# Mutating a helical minibinder against a DUF7352 domain-containing protein

The starting design is a 75-residue minibinder that lays two helices across the strands and loops of its target, a DUF7352 domain-containing protein. All structures and binding effects described here are computed, not measured.

Target sequence: MSKILKHYIMPSADVQHIEVPIGSQLISVIEQRDCIVVYALVDDPDREKEKVPVMCVGTGWDIKVPDDHYILRLIGTVKVGELVWHVLELQDINELPF

Starting design: QKMTAEELAELRAAQVYNKFINEREEYLADMKEHTRQVYPGYSEEEVEAEAQGIYEELLYHHVLAAIRAAIAKFQ

Here is the predicted structure of the unmutated complex.
Amino acid sequence: MSKILKHYIMPSADVQHIEVPIGSQLISVIEQRDCIVVYALVDDPDREKEKVPVMCVGTGWDIKVPDDHYILRLIGTVKVGELVWHVLELQDINELPF
Amino acid sequence: QKMTAEELAELRAAQVYNKFINEREEYLADMKEHTRQVYPGYSEEEVEAEAQGIYEELLYHHVLAAIRAAIAKFQ
């Protein structure tokens, strides 16, 4: 049975990881209490976790994606205080399904 | 009279810091609820430790982000 669970994201351009059950999808982002919150569609919260790499970048910043990753997609964009953050899901090249 | 980049950075850092301190219990309550949903096997002690860690990381990174944004306004 699917659920939508929230995950706090650090406002940092460094690569960070969200732990979600295998097969979960990162589906949206909102501002909540001046924090960046990513929502995941989760089939089973008891399933073993995987680490999904993400980055938060401000508008106009240089984006420094590690050589072993690429930008998979934009999850969403939110304004927090004076900054507009773009939340990007990455893909680790070494973890490609094929 | 115009603010310097340093004065603006200090003001914005203080605003973020004060918000996190003033709303600490609200942040922790939400982070505990989040932790229970993500890690349903955690004890309450583990939930508390995780929530405290999330709170401290958010405070630190939001203060840094506020400083960076203030400095960028002078570009």

Helix 1 runs past the target's Arg33, Asp34 and Cys35 to the strand spanning Leu5 to Tyr8. Helix 2 covers the target's Tyr8, Met10 and Pro11 and reaches Leu83 and Trp85. Each round mutates the incumbent, the best binder so far, and is judged against it.

## Round 1: L58G

Leu58, in helix 2, packs against the target's Tyr8, Met10 and Cys35. Glycine here is predicted to weaken binding. It only grazes Met10, so the swap probably leaves a hydrophobic gap, and glycine also tends to loosen helices. Leu58 stays.

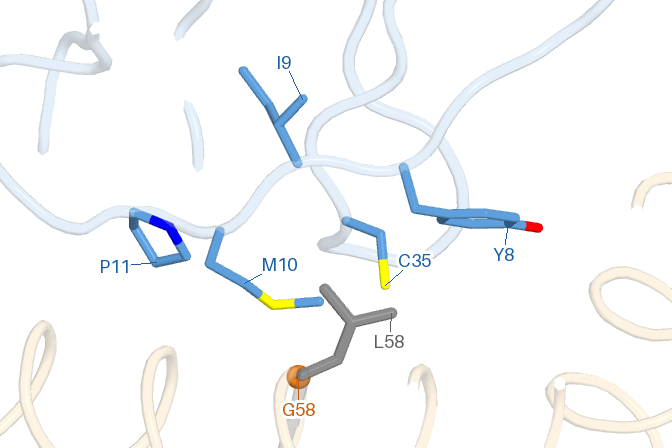
L58G near target Tyr8, Met10 and Cys35, with the old side chain gray, the new one orange and target residues blue. Dashes in these pictures mark polar contacts in a single prediction; some don't hold up in repeat predictions, and the text doesn't count them.

## Round 2: V38N

Val38, late in helix 1, rests on target His7 and makes a backbone hydrogen bond to Lys49. V38N is predicted to improve binding and becomes the incumbent. Asparagine keeps that bond, packs on target Leu5, and hydrogen-bonds to His7 and the Lys6 backbone. Its amide likely satisfies polar groups along the strand that valine cannot.

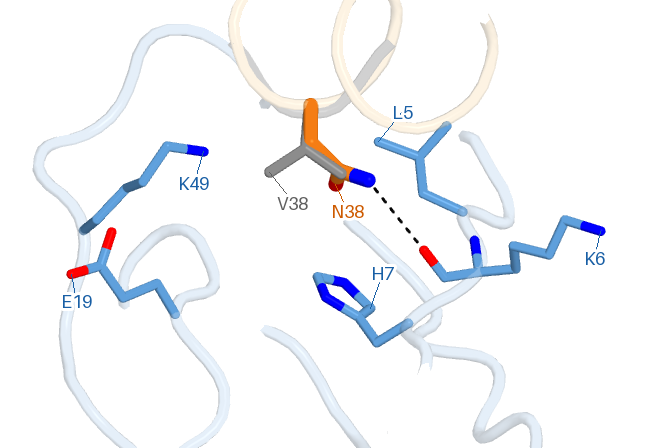
V38N with target Leu5, Lys6, His7 and Lys49.

## Round 3: Q1H

Gln1, at the binder's N-terminus, has no lasting target contact. The mutation is predicted to be neutral and is dropped. Histidine likewise stays clear of the interface.

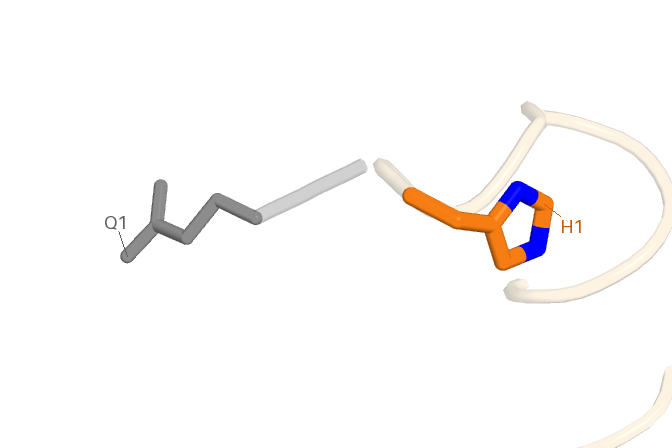
Q1H, with the old binder overlaid on the new pose and no target residue near enough to draw.

## Round 4: H62N

His62, in helix 2, lies against target Pro11 and Cys35. Asparagine ranks about level and is not kept. It retains Pro11 alone, suggesting that this position's Cys35 contact is dispensable.

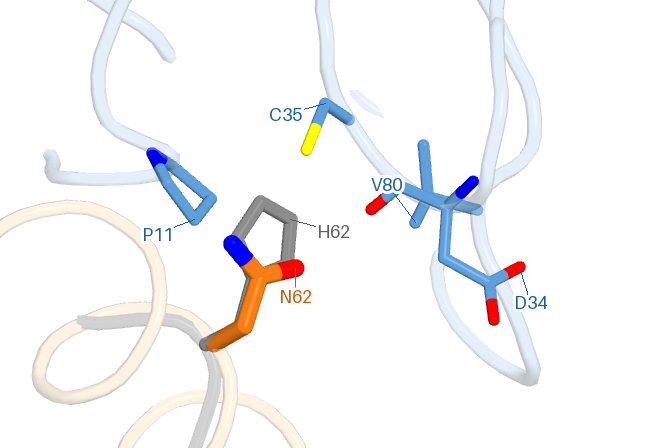
H62N beside target Pro11, Asp34 and Cys35.

## Round 5: E57S

Glu57, in helix 2, leans on target Met10. Predicted binding is essentially unchanged, so glutamate remains. Serine still reaches Met10, which apparently needs neither a long nor a charged partner here.

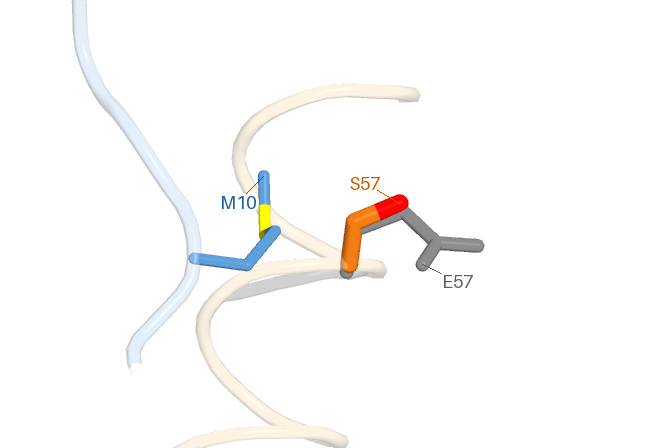
E57S next to target Met10.

## Round 6: M31F/Q37V/A65F

In helix 1, Met31 touches target Tyr8 and Gln37 touches Leu5; in helix 2, Ala65 meets Pro11 and Trp85. The combination is predicted to be neutral and is set aside. Phe31 keeps Tyr8, Val37 only brushes Leu5, and Phe65 adds target Trp61 and Leu83. Binder Asp30 trades target Lys6 and Tyr8 for Arg33. Gains and losses may cancel.

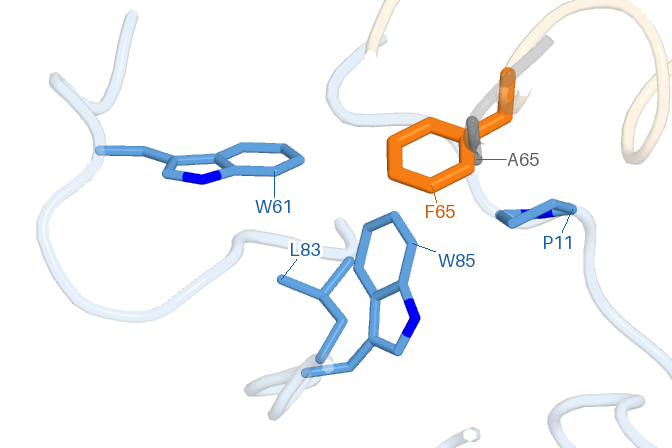
A65F among target Pro11, Trp61, Leu83 and Trp85.

## Round 7: I54G

Ile54, in helix 2, packs against target Tyr8. The glycine variant underperforms in silico and is discarded. Gly54 has no stable target contact, so lost cover for the aromatic ring, perhaps with a less rigid helix, is the likely cost.

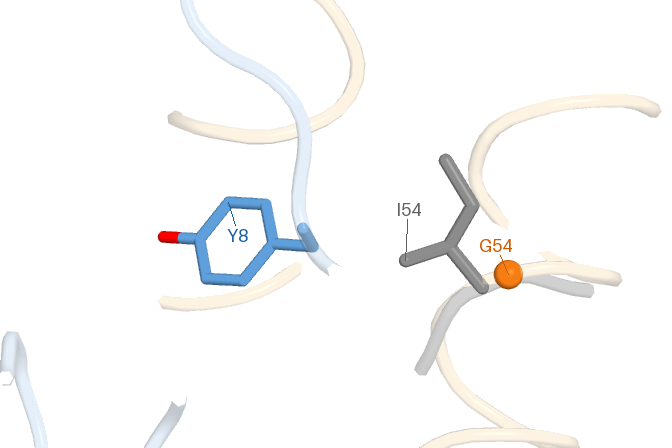
I54G beside target Tyr8.

## Round 8: Q37F

Gln37 sits against target Leu5. Phenylalanine is predicted to impair binding, and glutamine stays. The ring still packs on Leu5, while binder Asp30 again leaves target Lys6 and Tyr8 for Arg33. That switch also occurs in neutral round 6, so the contacts do not explain the decline.

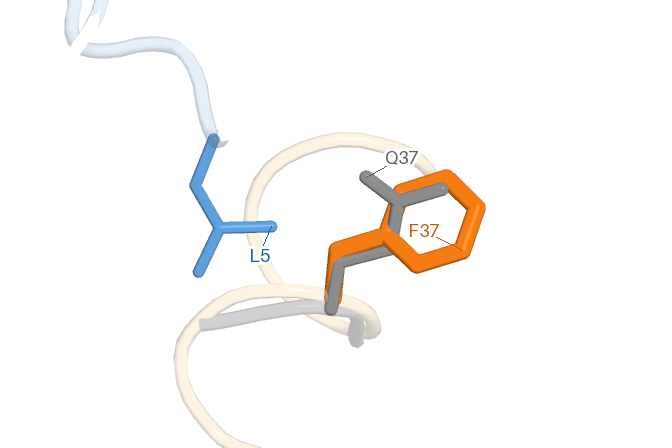
Q37F beside target Leu5.

## Round 9: H34D/E57R/H62P

His34, in helix 1, rests on target Lys6, Glu57 on Met10, and His62 on Pro11 and Cys35. The trio is predicted to be strongly deleterious and is rejected. Asp34 of the binder gains a salt bridge to target Lys6 and a hydrogen bond to Tyr8, but Arg57 and Pro62 lose contact and the pose shifts. Proline disrupting helix 2 is a plausible cause, though not an isolated one.

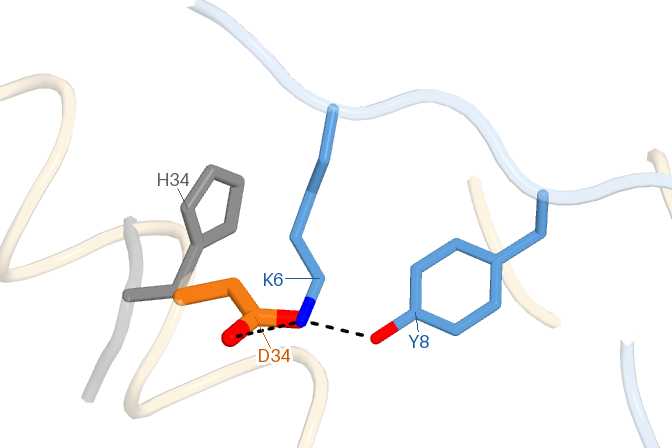
H34D with target Lys6 and Tyr8, the old binder overlaid on the new pose.

## Round 10: E23D/E26K/K73P

In helix 1, Glu23 forms a salt bridge with target Arg33 and Glu26 packs against it; Lys73, in helix 2, pairs with target Glu82. This variant ranks far lower and is dropped. None of the new residues holds a target contact. Aspartate may be too short, lysine may repel Arg33, and proline may fray the helix, but their effects cannot be separated.

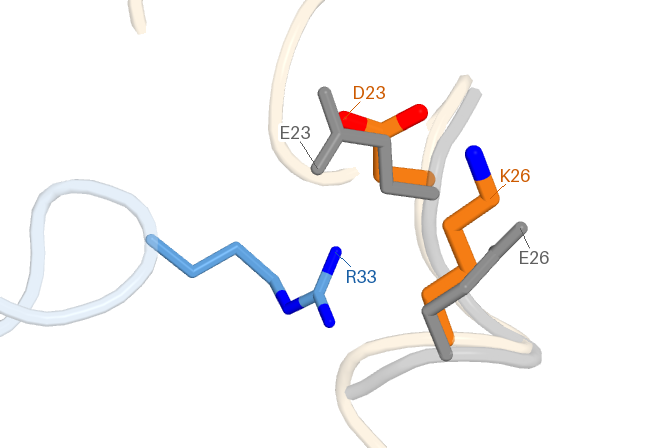
E23D and E26K near target Arg33.

## Round 11: F20R

Phe20, in helix 1, packs on target Cys35. Arginine leaves the ranking about the same and is not adopted. It hydrogen-bonds to the backbone of target Asp34 instead, perhaps offsetting the lost packing.

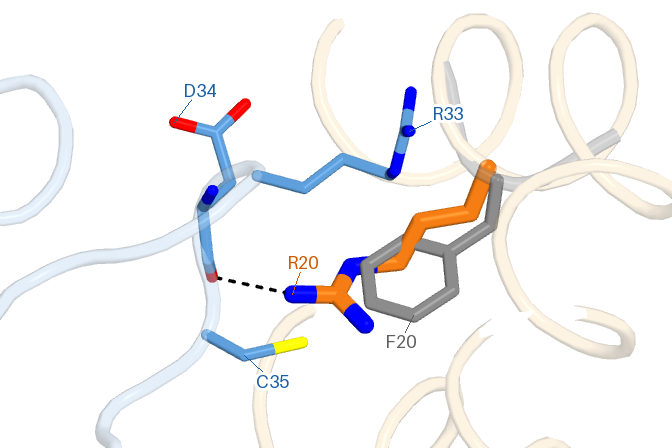
F20R beside target Arg33, Asp34 and Cys35.

## Round 12: A69Q

Ala69, in helix 2, touches target Leu83. A69Q is predicted to be neutral, so alanine stays. Glutamine keeps Leu83 and adds a hydrogen bond to target Glu82, which may be worth little if water competes for it.

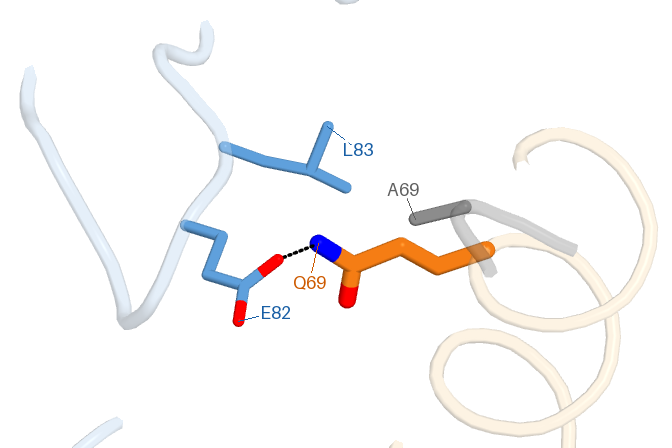
A69Q with target Glu82 and Leu83.

## Round 13: Y27K/E57W/A69L

Tyr27, in helix 1, packs on target Arg33 and Cys35 and hydrogen-bonds to the Arg33 backbone. Glu57 touches target Met10, and Ala69 touches Leu83. The set performs on par with the incumbent in silico and is not kept. Lys27 holds Arg33 but loses Cys35, Trp57 spreads onto target Tyr8 and Ile9, and Leu69 adds Trp61 and Trp85. Binder Glu23 loses its Arg33 salt bridge and approaches target Asp34, so poorer electrostatics may offset the extra packing.

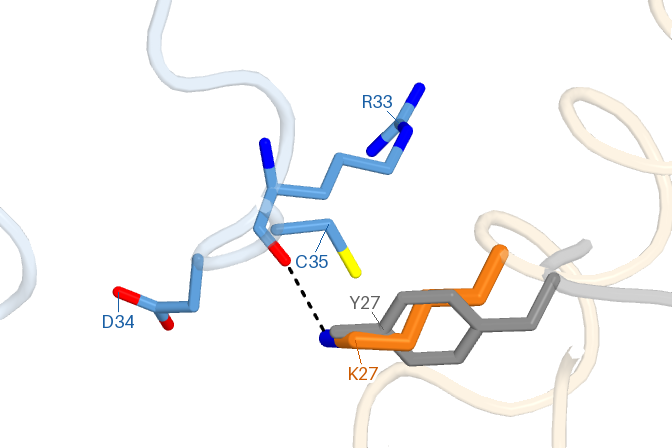
Y27K near target Arg33, Asp34 and Cys35.

## Round 14: H34A

His34 lies against target Lys6. Alanine is predicted to strengthen binding and is carried forward. It keeps that contact, and binder Asn38 now also packs on target His7. A small, helix-favoring residue may let helix 1 settle more snugly against the strand.

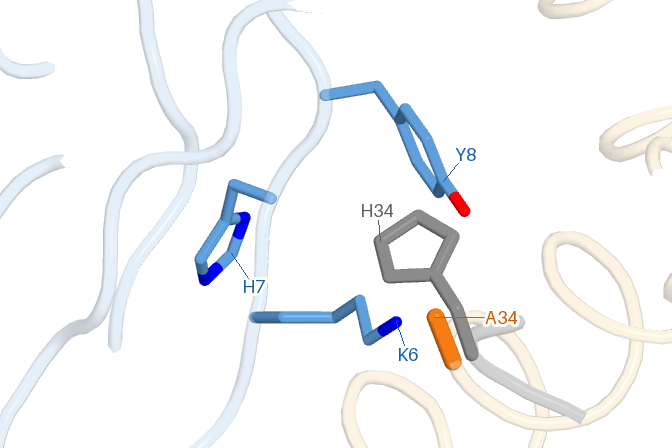
H34A alongside target Lys6, His7 and Tyr8.

## Round 15: E6K/D30E/M31I

All three sites lie in helix 1. Glu6 has no persistent target contact, Asp30 now only skims target Lys6, Tyr8 and Gln32, and Met31 packs on Tyr8. The combination outperforms the incumbent in silico and replaces it. Glu30 packs against target Arg33 and forms a salt bridge with it, Ile31 keeps Tyr8, and the binder's new Lys6 stays off the interface. Glutamate's longer reach may help, but no mutation can be credited alone.

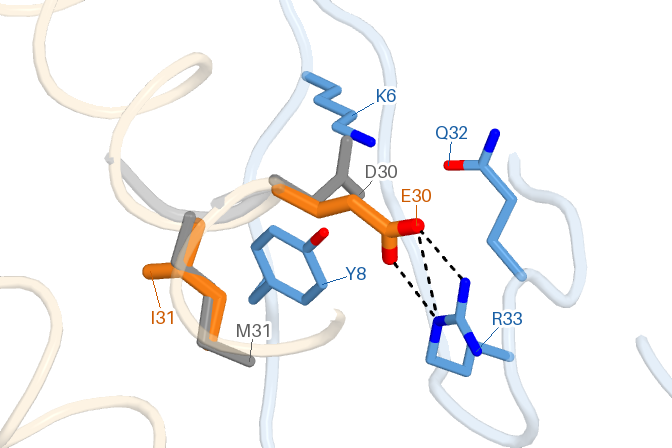
D30E and M31I with target Lys6, Tyr8, Gln32 and Arg33.

## Round 16: H62I

His62 still contacts target Pro11 and Cys35. With isoleucine the design ranks lower, so histidine is retained. Ile62 only grazes target Pro11 and Asp34, and binder Lys19 and Glu26 lose their packing on the Arg33 loop. Since asparagine kept Pro11 and was tolerated, a β-branched, nonpolar side chain may fit this spot poorly.

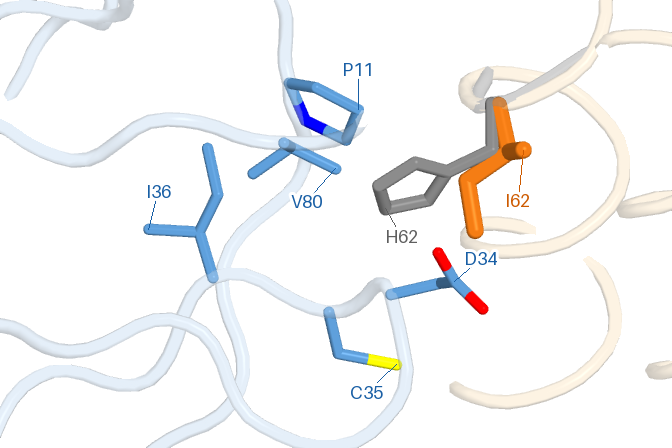
H62I near target Pro11, Asp34 and Cys35.

## Round 17: A65S

Ala65 meets target Pro11 and Trp85. Serine makes no appreciable difference to predicted binding and is not adopted. It keeps only Pro11, suggesting that the Trp85 contact contributes little.

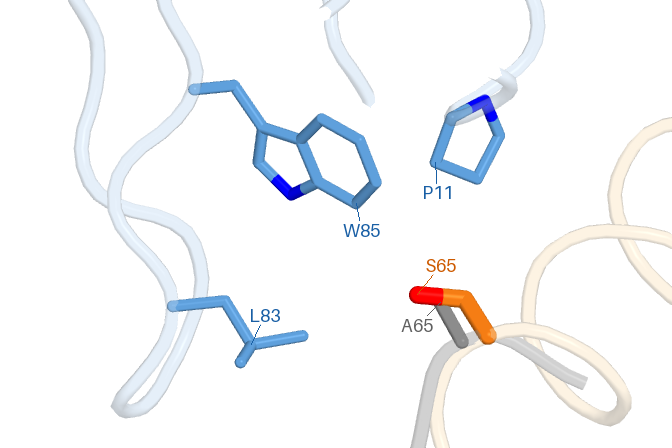
A65S with target Pro11, Leu83 and Trp85.

## Round 18: Y27E/Y39E/E57K

Tyr27 engages target Arg33 and Cys35, and Glu57 touches Met10. Tyr39, in the loop after helix 1, hydrogen-bonds to target Glu19 and packs on Lys49. The set is predicted to impair binding and is rejected. Glu27 still packs on Arg33 and bonds to target Tyr8, but loses Cys35 and the Arg33 backbone bond. Glu39 gives up Glu19 and forms a salt bridge with Lys49, while Lys57 keeps Met10. The new polar contacts may not repay the loss of the tyrosines, though no mutation is isolated.

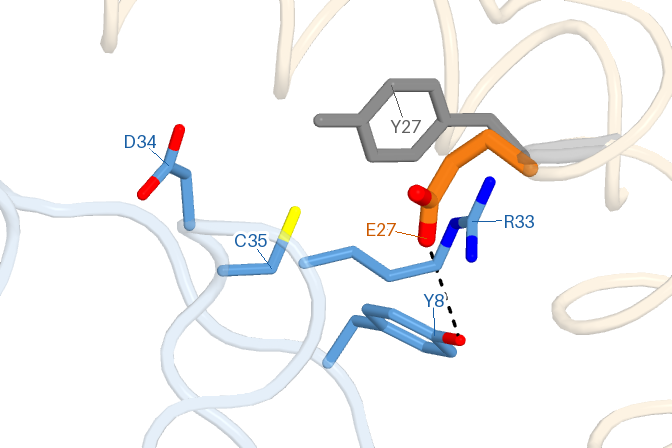
Y27E among target Tyr8, Arg33, Asp34 and Cys35.

## The final design

The best design comes from round 15. It carries E6K/D30E/M31I/H34A/V38N and ranks far higher than the start, with a confidently predicted interface.

Final design: QKMTAKELAELRAAQVYNKFINEREEYLAEIKEATRQNYPGYSEEEVEAEAQGIYEELLYHHVLAAIRAAIAKFQ

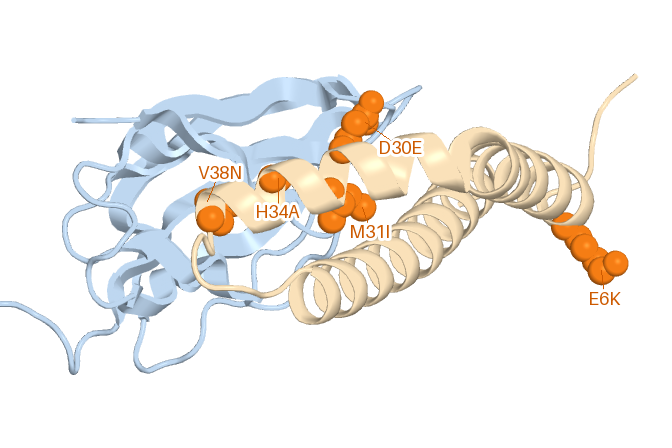
The final complex, with the target pale blue, the binder pale orange and side chains that differ from the start as orange spheres.

## What this target wants from a binder

The predictions favor hydrophobic side chains at binder positions 54 and 58, covering the target's Tyr8, Met10 and Cys35. Along the target strand from Leu5 to His7, they favor a small alanine at 34 and a hydrogen-bonding asparagine at 38. Glutamates at 23, 26 and 30 around target Arg33, and tyrosines at 27 and 39, also look worth keeping, although that evidence comes from combined mutations.

Position 62 appears to suit histidine or asparagine against target Pro11. Positions 1, 20, 57, 65 and 69 tolerate the single substitutions tried, and sets adding bulk near target Leu83 and Trp85 bring no net predicted gain. The predictions disfavor glycine at 54 or 58, phenylalanine at 37 and isoleucine at 62. Proline in helix 2 is also suspect, appearing in both sets that rank far lower.